# Side-chain changes in a minibinder against a plasmid maintenance system killer protein

The target was the plasmid maintenance system killer protein from Bacteroidales.

Target sequence: MNVVILDPDLDELLHTKKNKRYRKVERSKKLWEGLERTIQLMESVKNIDKLHEYSFLHYEKLKHGSYKGKSSVRIANGAIERLIFSENENGIEVYIIELNDTHYGNKR

Starting binder sequence: GVDERELRKYAGRRLREVIRNNPAAALVSEEEVYRALRRDFSDGELESMLRAAREGDVEAQIADYLRVYPVILRLADRKLGLQ

Here is the predicted structure of the unmutated complex.
């Protein structure tokens, strides 16, 4: 799929390996590698429906809350961080909104 | 006026995204994208794009990306045709 990073902070993290908002990911090999692998996996699959084939992603369409109608996947086993995204009509392009952790989340 | 530094960062981000799915776009520089954006969009349009990114306006950002994407692809196609 085409993966578009909408979040400038996440783009900075991926490009430079440093970002103040995502310092926990910057400091954690597990989270950093999980983020990289998750994005690479999303780039490698044909469309969004293929994410269901990878049970470790816990891919779901969110039904409630501030992300209602958005999609999420886990980035690492046992980690609470979720990559939040939306997709286009045919599910071949995704727009990464942020990496969210509700325990570290911004209430904006 | 449009903030030049902010627009150059924006151009770089859009270019990195296009390269993810179109490796040939790596032939295009951030400066070339910046100049193409300046040429193809009005100051008002560019300020609106930068504002959408600053404010996290998801729907506006998607619409803006879809407008910028073909600009970058045309630059990449020209690089390939010149080779």

However plausible, the structures and binding effects described here were all computed, not measured.

## Round 1: Y69R

It would seem that Y69R left predicted affinity for the target far higher. The tyrosine, in helix 5 of the binder, had made no lasting contact with the target, whereas the arginine formed a salt bridge with target E93. A long, positively charged side chain probably turned an idle position into a partner for this carboxylate. The change was carried forward.

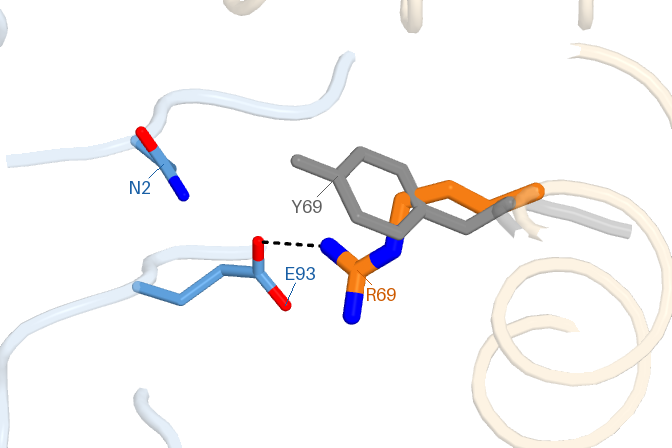
Y69R is shown with target N2 and E93, with the old side chain in gray, the new one in orange and target residues in blue. The close-ups each come from a single predicted structure, whose polar contacts are dashed; the discussion ignores those that don't recur across predictions.

## Round 2: R13V

After R13V, the binder was predicted to hold the target more loosely than the best design so far did. The arginine, in helix 1, had rested against target P8 and D11, while the shorter valine reached only D11. Losing the nonpolar contact with the proline ring may explain the decline, and R13 stayed in place for the next round.

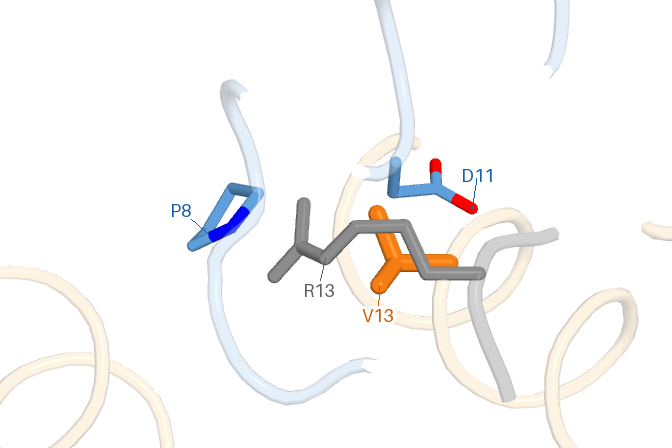
R13V is shown with target P8 and D11.

## Round 3: E17L

All told, the E17L variant bound more strongly in the prediction. The helix 1 glutamate had lain against target V4 and I5 and hydrogen-bonded to the I5 backbone, but it also put a negative charge near target D11. Leucine kept the packing without the charge. Relief from repulsion apparently outweighed the loss of the hydrogen bond and of neighboring contacts, those of binder R13 with target P8 and D11 and of binder R20 with target V3. The change was adopted.

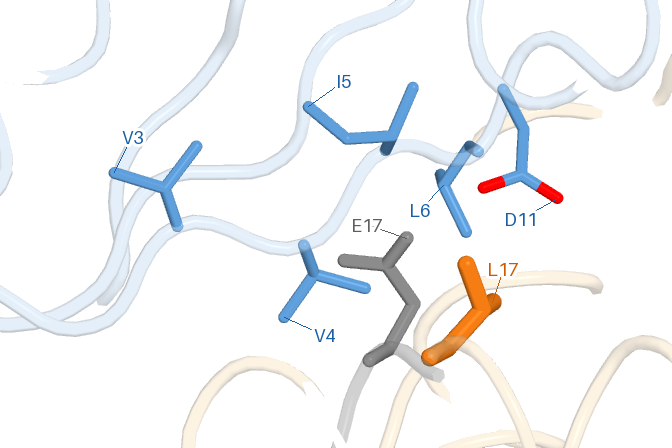
E17L is shown with target V3, V4, I5, L6 and D11.

## Round 4: L17A

With L17A engineered into it, the binder was expected to be a tighter partner. Alanine gave up the leucine's packing on target V4 and I5 and merely grazed V4. However, binder R13 recovered its contacts with target P8 and D11, as did binder R20 with target V3. Elsewhere, binder E59 lost a salt bridge to target K70, and binder I62 lost contact with target L6. A small, neutral residue may have let its neighbors settle against the target while still avoiding repulsion. A17 was carried forward.

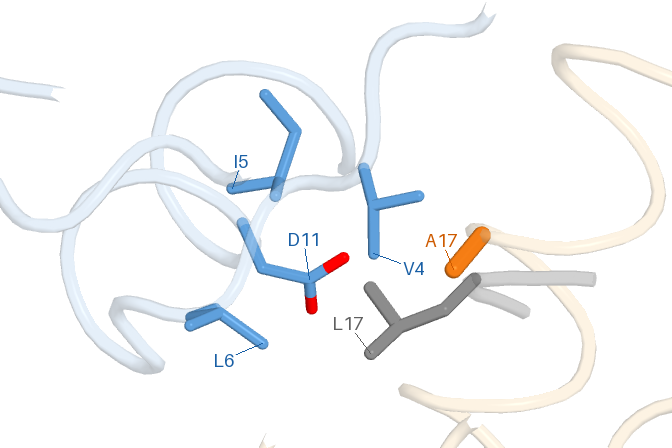
L17A is shown with target V4, I5, L6 and D11.

## Round 5: I62L

Set against the best design so far, I62L was far weaker in computed binding. Both isomers packed against target Y95 from helix 5, and the only contact lost was between binder Q61 and target L6, which hardly explains so large an effect. Leucine branches one carbon farther from the backbone than isoleucine, and that shape may have fitted poorly. I62 was retained.

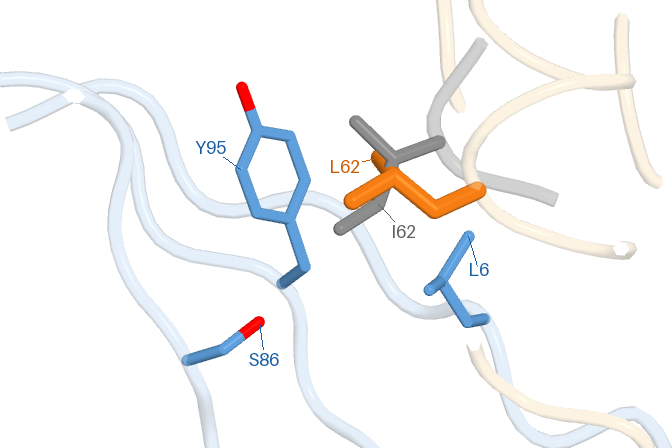
I62L is shown with target L6, S86 and Y95.

## Round 6: R14W

R14W seemed to leave predicted affinity about where it was. The helix 1 arginine had only brushed target I5 and L6, whereas tryptophan packed against L6. That target residue also gained a backbone hydrogen bond from binder R13 and contact with binder I62, but lost contact with binder Q61. The salt bridge from binder E59 to target K70 returned. These added contacts brought no evident net benefit, and the change was not kept.

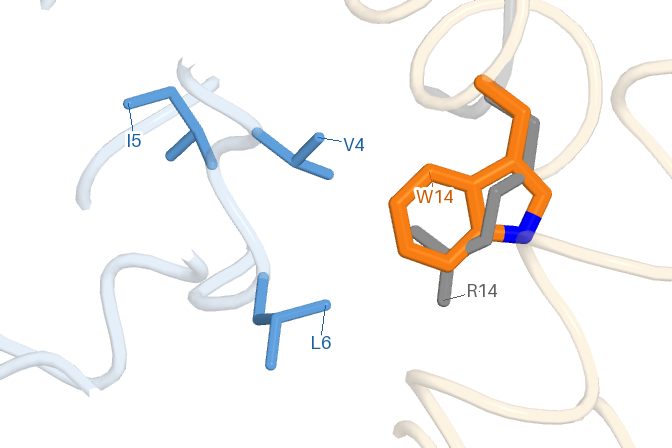
R14W is shown with target V4, I5 and L6.

## Round 7: R69Q

After R69Q, the modelled binder gripped the target less tightly than the best design so far. Glutamine is polar but shorter than arginine and uncharged; it lost the salt bridge with target E93 and found no stable contact in its place. Together with the earlier tyrosine, this suggested that the charge pair was what made position 69 useful. R69 remained.

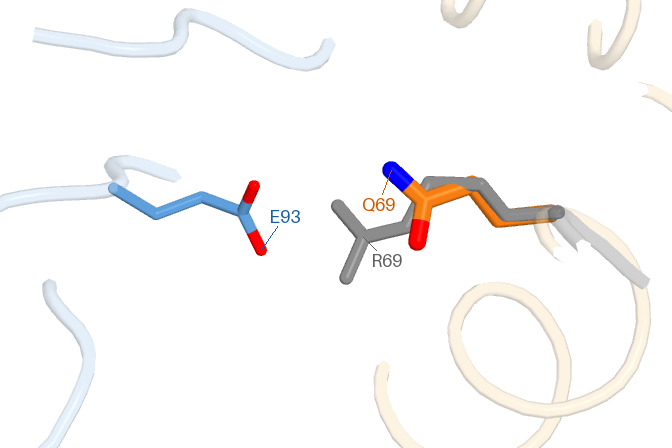
R69Q is shown with target E93.

## Round 8: R20A

Overall, the R20A variant was predicted to bind more weakly. From helix 1, the arginine had packed against target V3 and E43 and formed a salt bridge with the latter. Alanine scarcely reached E43, and the hydrogen bond from binder N21 to the backbone of target V3 also disappeared. R20 was kept, having probably supplied both a charge partner and support for its neighbor.

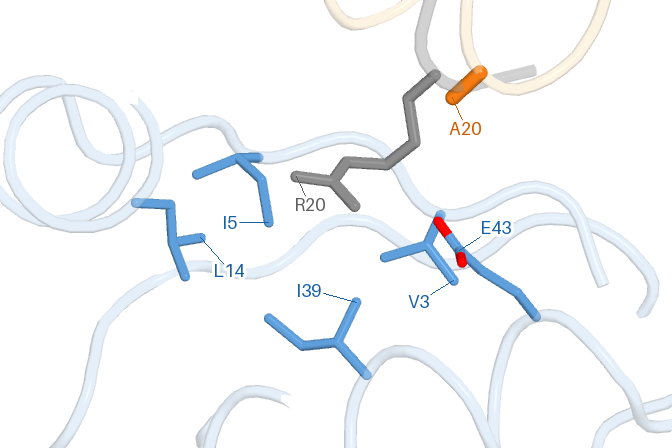
R20A is shown with target V3, I5, L14, I39 and E43.

## Round 9: I62V

With I62V built in, the binder was expected to be an essentially unchanged partner. Valine packed against target Y95 as isoleucine had, despite being one carbon smaller. Both branch at the beta carbon and leucine does not, so branching pattern appeared to matter more here than size. With no gain from the change, I62 stayed.

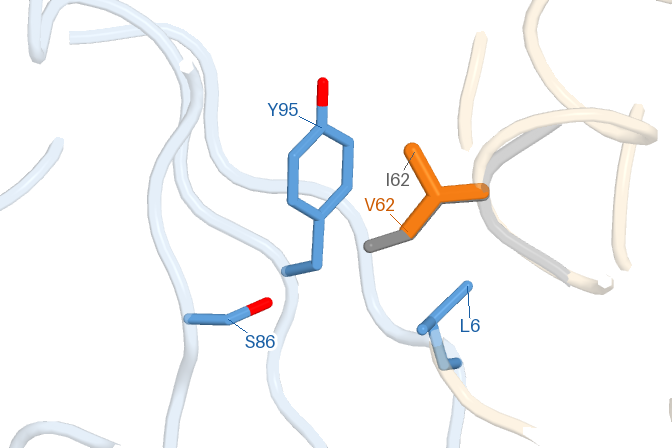
I62V is shown with target L6, S86 and Y95.

## Round 10: R13V

Compared with the best design so far, which now carried A17, R13V was stronger in predicted binding. This time valine preserved both of the arginine's contacts, with target P8 and D11. Binder R14 gained a hydrogen bond to the backbone of target L6, binder R16 packed against target D11, and binder V58 met target K70, although binder Q61 eased away from target L6.

The only sequence difference from round 2 was alanine instead of glutamate at position 17, one helical turn away. That smaller, neutral neighbor may have let the helix sit where a short side chain could reach the proline. V13 was carried forward.

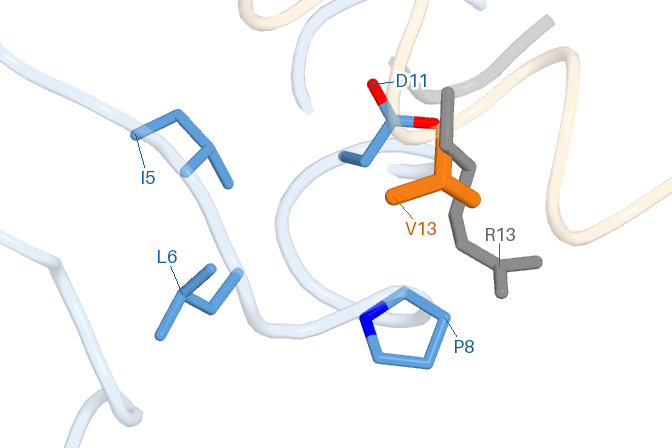
R13V is shown with target I5, L6, P8 and D11.

## Round 11: R16K

It would seem that R16K left computed affinity far lower. Like the arginine at this helix 1 position, lysine packed against target D11 and H15 and formed a salt bridge with D11, so the contacts did not explain the drop. Arginine's flat guanidinium group may have offered hydrogen-bonding geometry or a packing surface that lysine's compact amine could not match. R16 was retained.

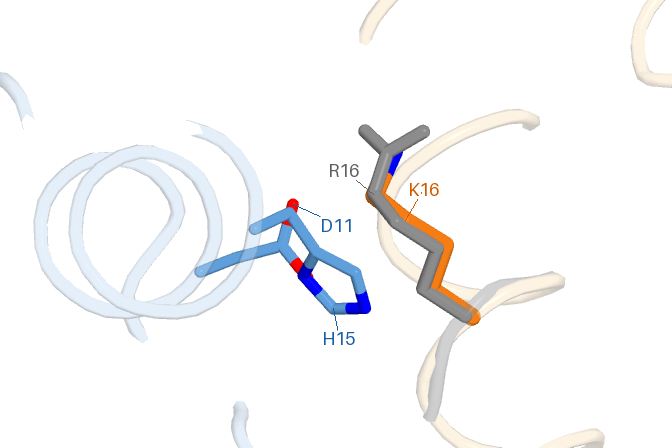
R16K is shown with target D11 and H15.

## Round 12: R16T

After R16T, the binder's predicted hold on the target was much looser than that of the best design so far. Threonine still touched target D11 but lost both the salt bridge and the packing against target H15. Being short and neutral, it presumably lacked the necessary reach and charge, although lysine had suggested that even those were not sufficient. The change was set aside.

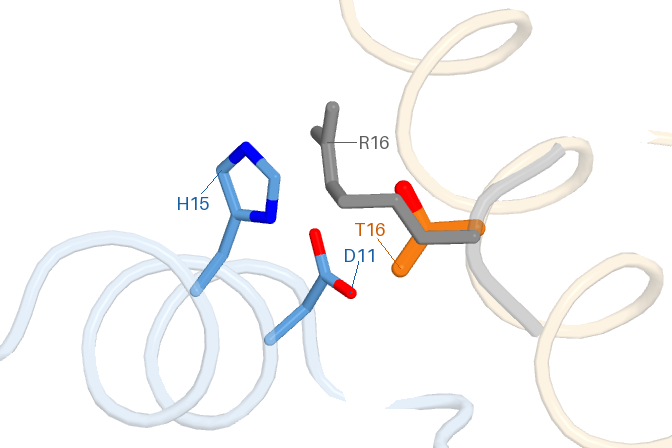
R16T is shown with target D11 and H15.

## Round 13: R14E

On balance, the R14E variant was computed to bind more weakly. By this stage the arginine was hydrogen-bonded to the backbone of target L6, whereas glutamate made no persistent contact. Binder Q61 picked up packing and a backbone hydrogen bond with that same leucine, evidently without making up the loss. Since neutral tryptophan had been tolerated on an earlier design, the cost may have come from lost contact or added negative charge rather than a strict need for arginine. R14 stayed.

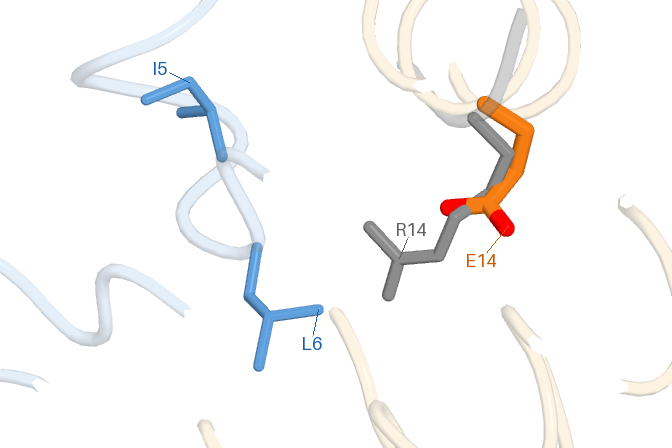
R14E is shown with target I5 and L6.

## Round 14: R20Y

With R20Y introduced, the target was expected to find the binder a far looser partner. Tyrosine only skimmed target V3, I39 and E43, giving up the arginine's packing and its salt bridge to E43. A rigid, neutral ring probably could neither follow the path of the flexible arginine chain nor replace its charge. The change was dropped.

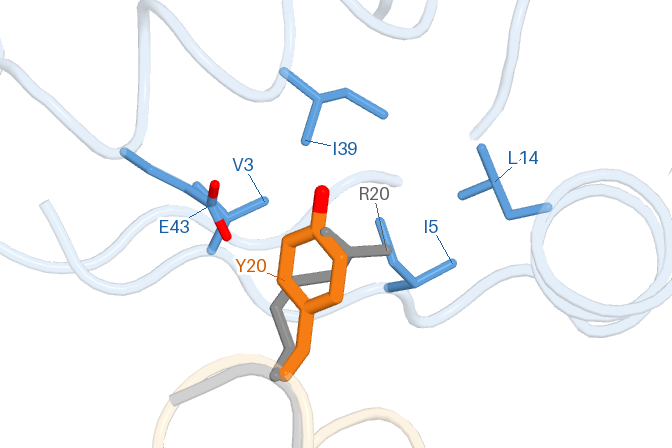
R20Y is shown with target V3, I5, L14, I39 and E43.

## Round 15: Q61Y

Next to the best design so far, Q61Y was far weaker in modelled binding. The helix 5 glutamine had made only glancing contact with target L6, while tyrosine packed against it and hydrogen-bonded to its backbone. Binder I62 and Y65 also gained contact with target L6, and binder R20 with target I5.

Helix 1 lost ground, however: V13 no longer packed against target D11, nor R20 against target E43, and R14 lost its hydrogen bond to target L6. The bulky ring may have improved its own surroundings by displacing more valuable interactions. Q61 was kept.

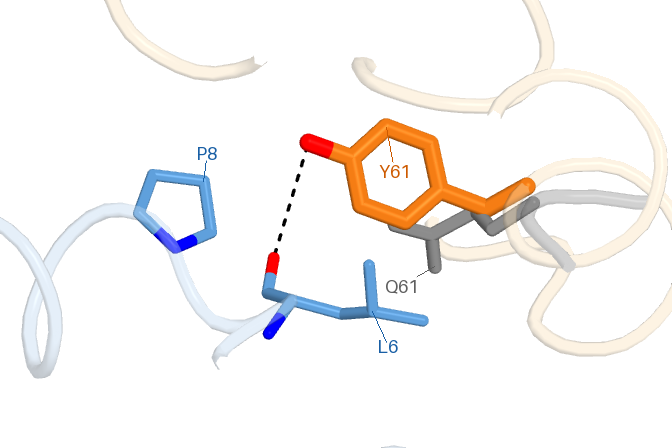
Q61Y is shown with target L6 and P8.

## Round 16: R20F

R20F appeared to leave predicted affinity far lower. Phenylalanine found a hydrophobic contact with target I5 but lost the arginine's packing against target V3 and E43, along with the salt bridge. Every replacement at position 20 had removed that charge pair, and the larger penalties for the two rings suggested an added cost from poorly accommodated bulk. R20 remained.

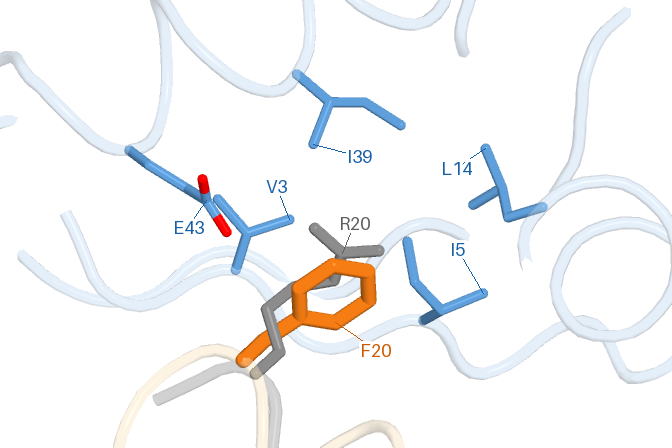
R20F is shown with target V3, I5, L14, I39 and E43.

## The R13V/E17A/Y69R design

The best design overall came from round 10. It differed from the start by R13V/E17A/Y69R and was predicted to bind far more strongly, with a confidently modelled interface.

Final binder sequence: GVDERELRKYAGVRLRAVIRNNPAAALVSEEEVYRALRRDFSDGELESMLRAAREGDVEAQIADYLRVRPVILRLADRKLGLQ

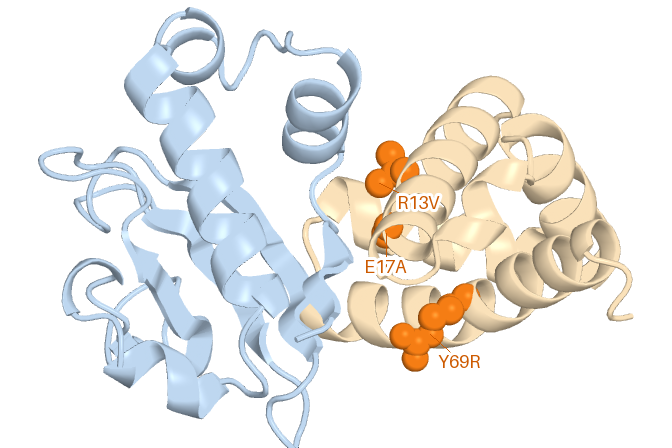
The whole final complex is shown with the target in pale blue, the binder in pale orange and the R13V/E17A/Y69R side chains as orange spheres.

## What the target wanted from a binder

The predictions favored arginines at binder positions 16, 20 and 69, paired with target D11, E43 and E93 respectively. They also favored a small, neutral residue at position 17 and, with alanine there, valine at position 13 against target P8 and D11. Position 62 was best served by a beta-branched hydrophobic residue, isoleucine or valine, against target Y95.

Binder R14 and N21 added hydrogen bonds to the target backbone at L6 and V3. Binder V58 lay against target K70 and I97, and binder Y65 against target V4, although positions 21, 58 and 65 were never varied.

The predictions disfavored glutamate at binder positions 14 and 17, aromatic rings at 20 and 61, and the loss of any of the arginine salt bridges. They also counted heavily against R16K and I62L, which suggests that side-chain shape mattered on this target even when charge or hydrophobicity was conserved.